# Mutations in a minibinder modeled against Cdc42

The target was the small GTPase Cdc42 from Favolaschia claudopus.

Target sequence: MPSNPDKYTKKVVVLGDWGVGKTSMLMTFVTNAWPQYPPVVFDGYSTIMTVQEETYTLALVDTCAGDDYDRLRPLNYPKTDVFLLCFRINSLDSMLHIRDKWVPEIRHFCPNVPFLIVGTQTDLRDQPSVTGKVSITSLEEGKKFAYELGAAKYVECSAFKLEGLVDVFHDAIVVSLESTVIDQPVPFGQRKSRCIVV

Starting binder sequence: SKEKNIDMVDGMIGEVQVLIKLLERLGGKNPEEFKKEVDELEKLEKKNEDALKPGGEPLSKEEIKELMEMIERLQRLVMKEVKKKRQQ

Predicted complex (target, then binder):
Amino acid sequence: MPSNPDKYTKKVVVLGDWGVGKTSMLMTFVTNAWPQYPPVVFDGYSTIMTVQEETYTLALVDTCAGDDYDRLRPLNYPKTDVFLLCFRINSLDSMLHIRDKWVPEIRHFCPNVPFLIVGTQTDLRDQPSVTGKVSITSLEEGKKFAYELGAAKYVECSAFKLEGLVDVFHDAIVVSLESTVIDQPVPFGQRKSRCIVV
Amino acid sequence: SKEKNIDMVDGMIGEVQVLIKLLERLGGKNPEEFKKEVDELEKLEKKNEDALKPGGEPLSKEEIKELMEMIERLQRLVMKEVKKKRQQ
């Protein structure tokens, strides 16, 4: 049995604009996973998840999106194992903000930490639009966008329908493990730095 | 911009809907306990839809603030219910 708690603890930081449903995604995952993945720390989004027959403690960190929080938000980044960058599939602005704000921010503070792009509220693809023009990102458009930005993976979910939520966090753990393995061989005499401490 | 305001509000309305559904799942709360929130949400949703029509106006700053406060209250209730389940 492994006894190194740092190896089996994964810090997942979640970013995205107001209104993309970051907090609702986190709350729905943690509460819907009960009792299989019970909350560990009640004042945050901490849970246990089994991936590839190993049990991991997930520390899920929600963040404040507003520009007023630009100086405070990076204080949450040290020791992050993987980022989730969320957009709402019916909001082109939230998707482009991943390119224009969120990727630049995490690359500045944590250049070697992998990230996934998460398309939220996919239940809206199945609903006809009654009014207005609404841009809907297709699965293929989301995959292409994620690839072009250097994301490790593109994943979709709907908190409303309880679809894809486990996959988001399962894949976050897998991506974090693959990044650690890839980073094990480092140049002689160099310490690996994951995030800049602000 | 009017369109960015409408888009943000649409996302916030969706968030309220998810939070109410989550509270029903967590605590077995009946829909009557959220009737005030549901009624207010329906009014705001209709105003947001009407904002797309000619001459329509987006939700005011005060209406957006009321929606944000509703989200915060529901989030606190979710965390309270999670805390109760942890203690059991």

All structures were computed, and every binding outcome is a prediction drawn from them, not a measurement.

## V18H

V18, in the binder's first helix, lay against the target's S24, A159 and F160. With histidine there, the model judged binding more likely, and this variant became the baseline. H18 stayed against S24 and A159 and added a hydrogen bond to S24, suggesting that this site rewards a ring that can also pair with a hydroxyl.

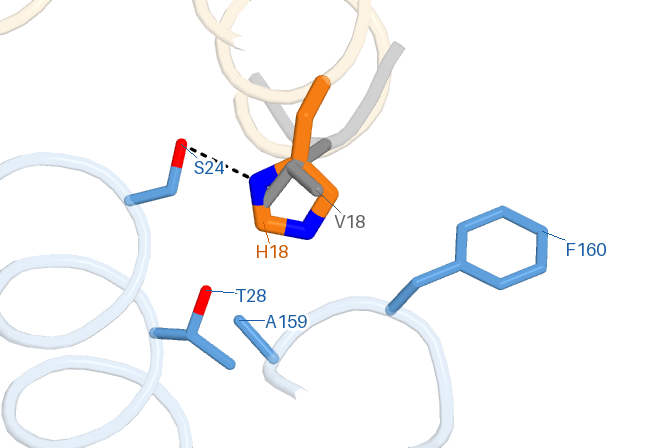
V18H (old side chain gray, new orange) beside the target's S24, T28, A159 and F160 (blue). Each close-up shows one of several predicted models, with close polar atoms joined by dashes; only those that persist from model to model count as bonds in the text.

## M68K

M68, in helix 3, rested on the target's W18. Lysine left the predicted chance of binding about the same and was not adopted. It retained the contact, probably because its hydrocarbon stem can lie along an aromatic ring much as methionine does.

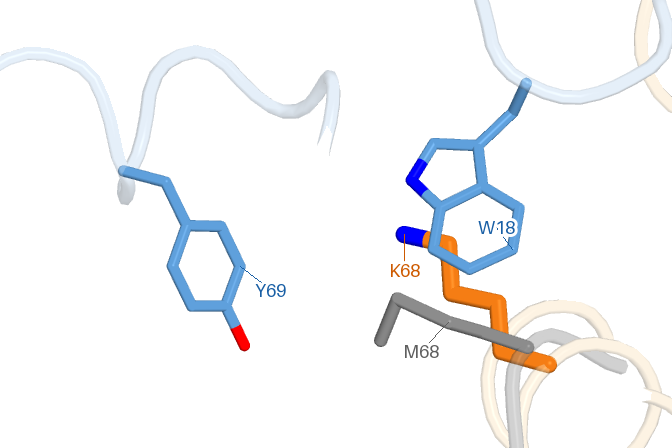
M68K with the target's W18 and Y69.

## N5Q+H18V+M68K

Binder N5 had no lasting target contact, H18 hydrogen-bonded to the target's S24, and M68 touched the target's W18. The combination was less likely to bind, by the model. Q5 stayed free and K68 kept its partner, but valine could not form the hydrogen bond. That loss was the probable cause, given the earlier single mutations.

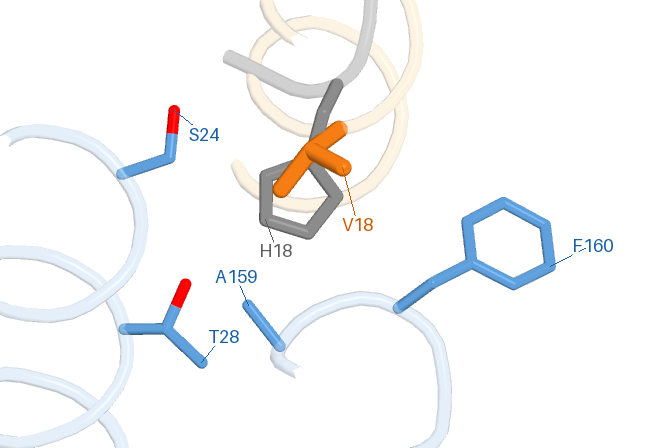
H18V with the target's S24, T28, A159 and F160.

## E3R

Near the start of helix 1, E3 touched the target's T131 and formed a salt bridge with its K133. Arginine lowered the modeled likelihood of binding. The bridge vanished and R3 only grazed T131, consistent with a positive charge being unwelcome beside the target's lysine.

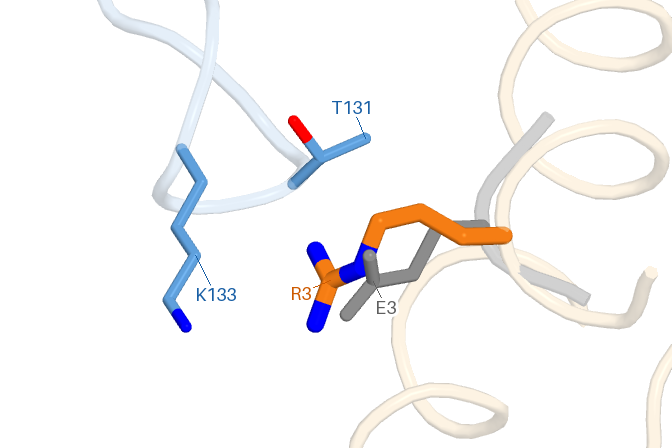
E3R with the target's T131 and K133.

## G11D

G11, in helix 1, made only glancing contact with the target's G19 and R88. The aspartate variant was predicted to be far less likely to bind, and the model could not place it reliably. Glycine may allow an approach too close to leave room for a side chain.

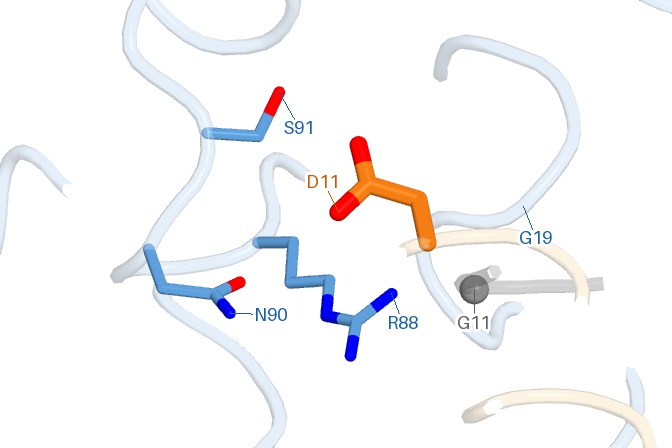
G11D with the target's G19, R88, N90 and S91.

## D7Y

The backbone of binder D7 hydrogen-bonded to the target's R88. Tyrosine made binding much less likely in the model. Y7 kept that bond and reached the target's V134, but binder E15 lost its bond to the backbone of target T23. The bulky ring may have shifted the helix.

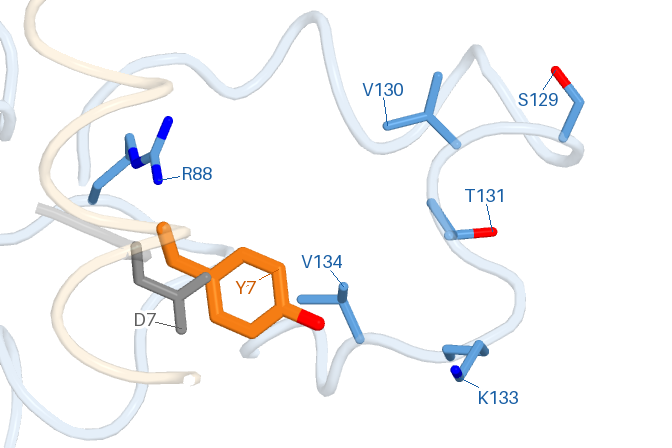
D7Y with the target's R88, S129, V130, T131, K133 and V134.

## E15Q+I71H

Binder E15 hydrogen-bonded to the backbone of the target's G21, T23 and S24, while I71, in helix 3, leaned on T23. The predicted likelihood of binding fell sharply. H71 still met T23, but Q15 lost the backbone bonds, bonding only to the S24 side chain. A neutral amide probably suits this run of backbone NH groups less than a carboxylate, although H71 may have contributed.

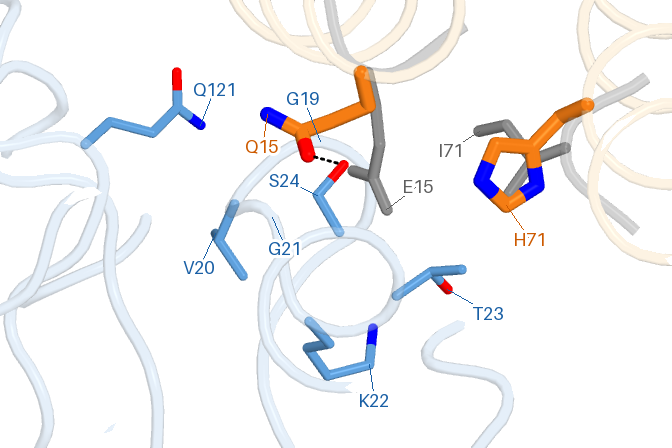
E15Q+I71H with the target's G19 to S24 and Q121.

## D7T+D10S+L19I

In helix 1, D7 bonded through its backbone to the target's R88, D10 touched target V130, and L19 lay across target T23 and M27. The model rated this variant less likely to bind. T7 kept the backbone bond, but S10 merely skimmed R88 and I19 scarcely reached T23. Looser packing was a plausible, possibly shared, cause.

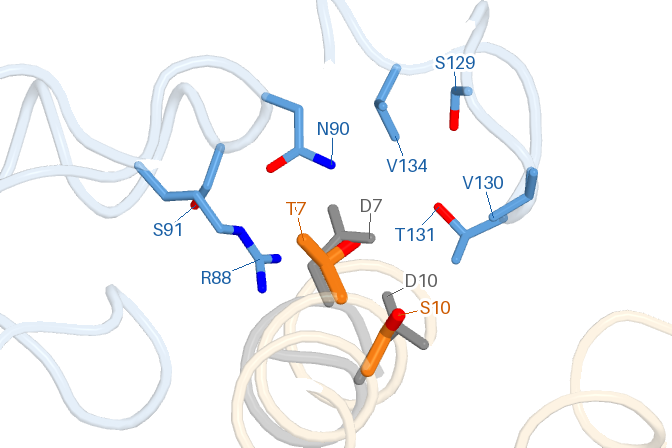
D7T+D10S with the target's R88, N90, S91, S129, V130, T131 and V134.

## M12I+M68K+R76K

Binder M12 and M68 both contacted the target's W18, whereas R76 had no stable partner on the target. Together the mutations made binding more likely, by the model, and all were carried forward. I12 and K68 remained on W18, and binder M79 and V82 picked up the target's F42. Helix 3 may have seated better, but no single mutation could be credited, and M68K alone had been neutral.

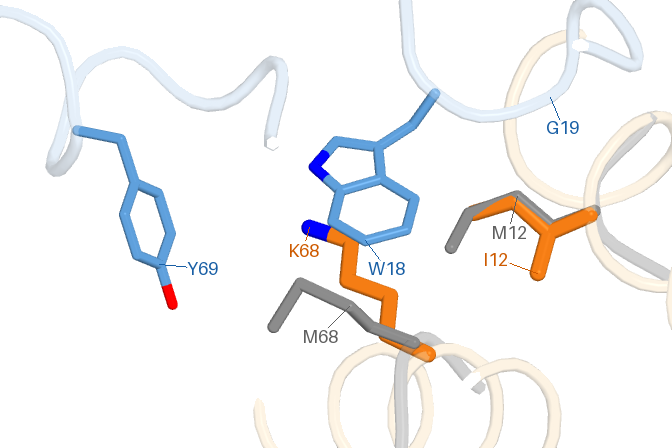
M12I+M68K with the target's W18, G19 and Y69.

## L22R+I71M

Binder L22 covered the target's M27 and T31, and I71 touched its T23. This pair was far less likely to bind, according to the model. R22 hydrogen-bonded to T31 but left M27, M71 turned to target W18, and binder H18 lost target S24. A charge on a largely nonpolar patch may have been costly, though the two effects were not separated.

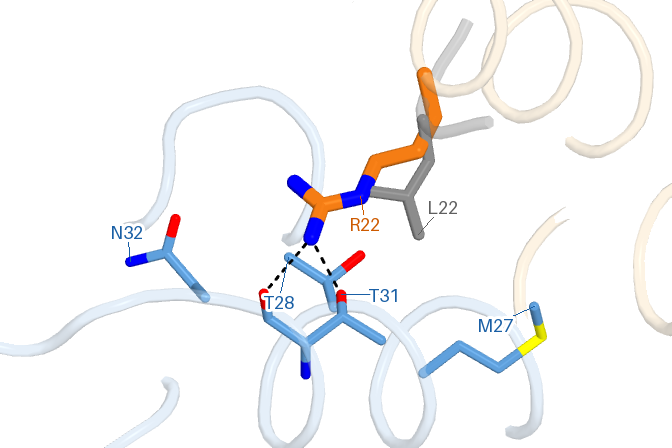
L22R with the target's M27, T28, T31 and N32.

## E15D

Binder E15 engaged the backbone of target G21, T23 and S24, and the S24 side chain. Shortening it to aspartate left predicted binding essentially unchanged, and the baseline stood. D15 kept only the side-chain bond, while binder H18 switched its hydrogen bond from S24 to target T28. The retained charge and this rearrangement may have compensated, so the backbone bonds were apparently not indispensable.

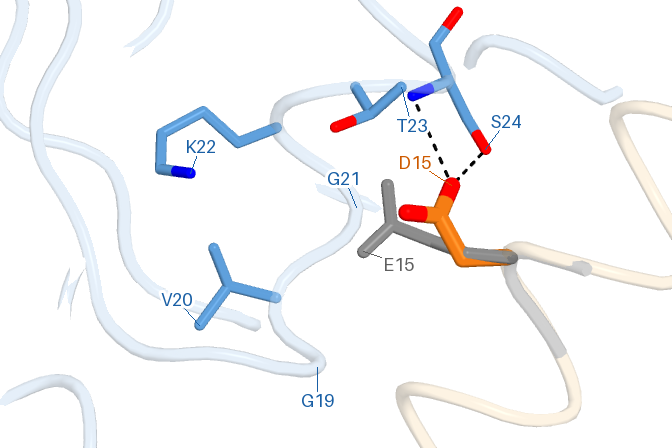
E15D with the target's G19 to S24.

## N5I+V78I

Binder N5 made no persistent contact, and V78, in helix 3, touched the target's M27. The model found the variant more likely to bind, and it became the baseline. I5 remained free, I78 stayed on M27, and binder E15 gained a bond to the backbone of target K22, although the contacts with target F42 lapsed. Fuller packing on M27 or a steadier first helix could have been responsible.

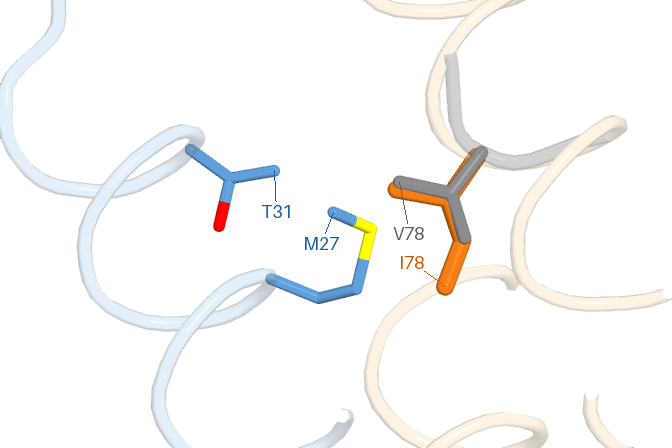
V78I with the target's M27 and T31.

## H18V+K68M

These reversions replaced binder H18, hydrogen-bonded to the target's S24, and K68, which lay on its W18. Binding became less likely in the model. M68 kept its contact, and V18 still touched target S24, A159 and F160, but without the hydrogen bond. Since the exchange at 68 had been neutral before, the result again pointed to histidine.

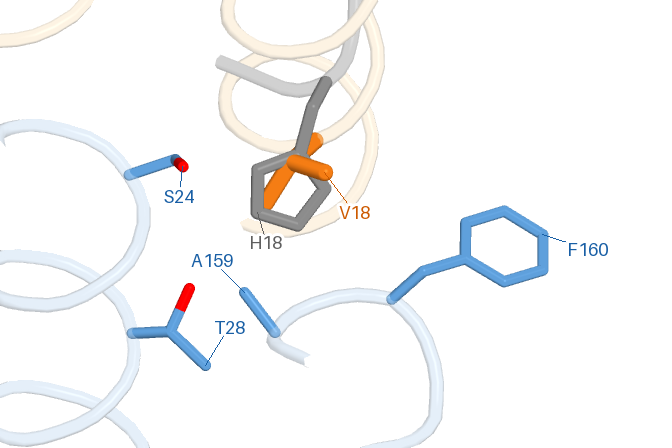
H18V with the target's S24, T28, A159 and F160.

## M8F+E15D+R86E

Binder M8 touched the target's W18, E15 bonded along its G21 to S24 backbone, and R86, late in helix 3, lay against its W34 and F42. The modeled chance of binding dropped. F8 stayed on W18, D15 kept G21 as its only backbone partner, and E86 just brushed target P39 and V41. As E15D alone had been tolerated on an earlier baseline, losing arginine's aromatic neighbors may have mattered, but this was not isolated.

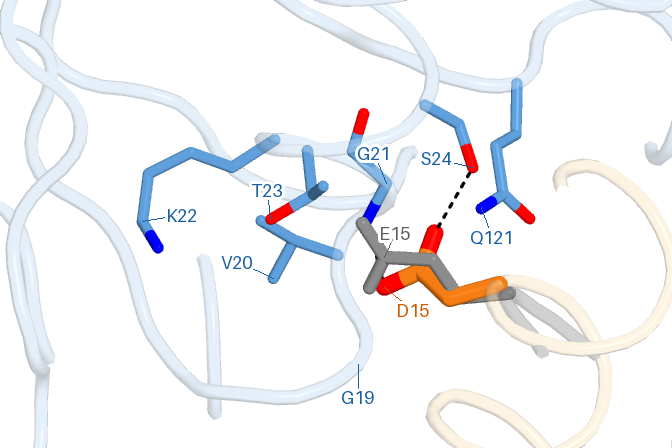
E15D with the target's G19 to S24 and Q121.

## I12V+E15Q+I78P

Binder I12 contacted target W18, E15 the target's G21 to S24 backbone, and I78 target M27. By the model, this variant was much less likely to bind, and no dependable arrangement of the complex emerged. Proline may have disrupted helix 3, and glutamine again removed the charge at 15, but no contacts were available to apportion the cause.

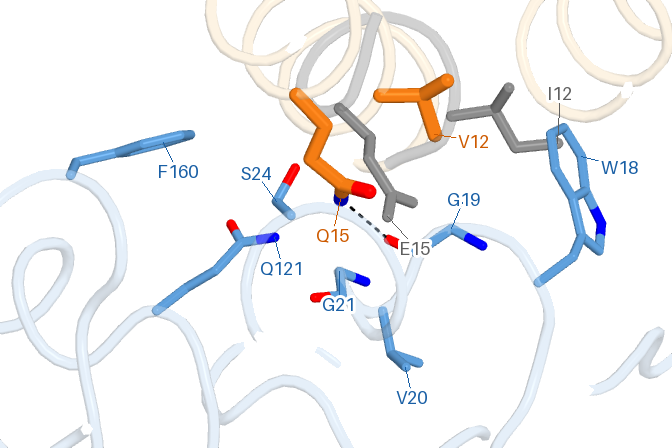
E15Q+I12V with the target's W18, G19, V20, G21, S24, Q121 and F160.

## E15D+L22Q

Binder E15 held the target's G21 to S24 backbone, and L22 rested against its M27 and T31. The prediction moved toward less likely binding. D15 lost most of the backbone bonds, and Q22 left M27 to hydrogen-bond with target T28. As with arginine, a polar bond at 22 seemed a poor exchange for nonpolar packing, though aspartate may also have cost something here.

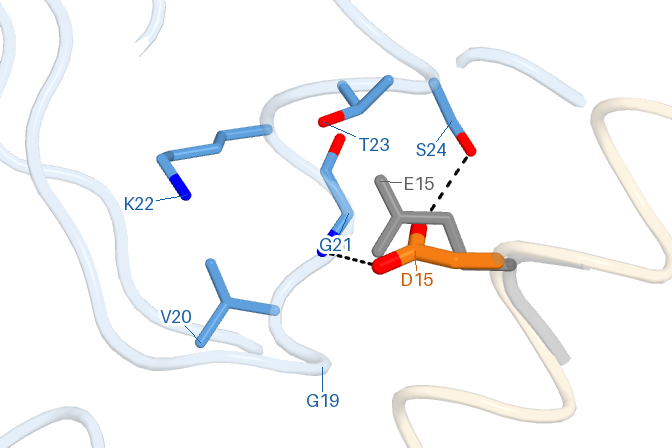
E15D with the target's G19 to S24.

## K21F+G27K+E45K

Binder K21 lightly touched the target's F160, while G27 and E45, in helices 1 and 2, had no regular target contacts. This variant was more likely to bind, by the model, and was retained. None of the new side chains held a contact, although binder E3 met target T131, D10 regained target V130, and L22 shifted from target T31 to T28. The contacts did not clearly explain the gain, which may have arisen within the binder's fold.

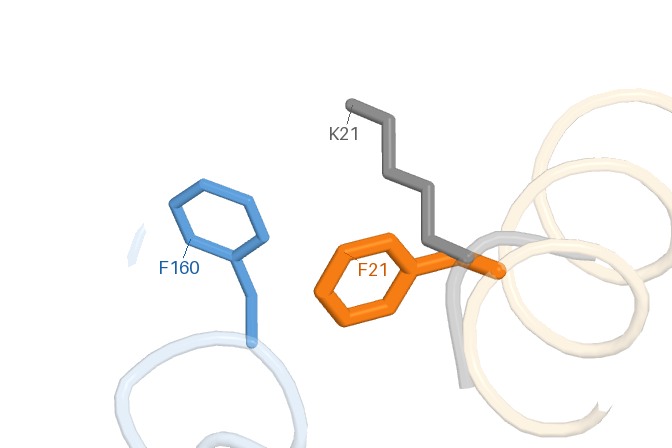
K21F with the target's F160.

## The final design

The best design combined N5I+M12I+V18H+K21F+G27K+E45K+M68K+R76K+V78I. The model placed it confidently and rated it far more likely to bind than the starting binder.

Final sequence: SKEKIIDMVDGIIGEVQHLIFLLERLKGKNPEEFKKEVDELEKLKKKNEDALKPGGEPLSKEEIKELKEMIERLQKLIMKEVKKKRQQ

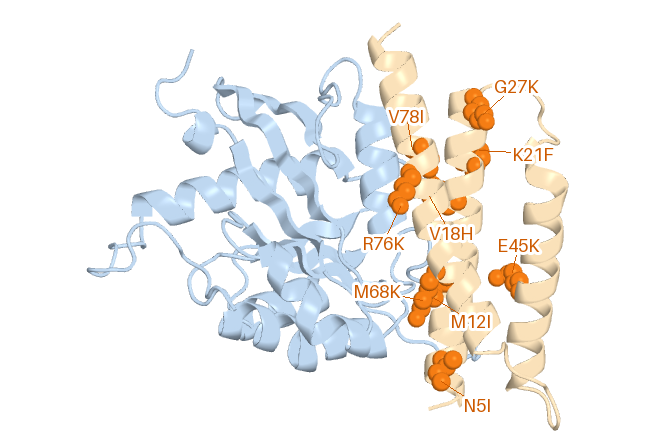
The final complex, with the target pale blue, the binder pale orange and the mutated side chains as orange spheres.

## What the predictions favored

Helices 1 and 3 carried most of the modeled interface. The predictions favored a carboxylate at binder position 15, facing the target's G21 to S24 loop, and histidine at 18, hydrogen-bonded to target S24. They also favored acidic residues at 3 and 7, paired in the final model with target K133 and R88, and glycine at 11.

Nonpolar packing completed the surface. Binder L19, L22, I78 and M79 gathered around target M27, while M8, I12, I71 and K68 met target W18, with methionine serving about equally at 68.

The clearest things to avoid were arginine at 3, tyrosine at 7, aspartate at 11 and a return to valine at 18. Glutamine at 15, polar residues at 22 and proline at 78 also accompanied poorer predictions, although each was tested only alongside other mutations.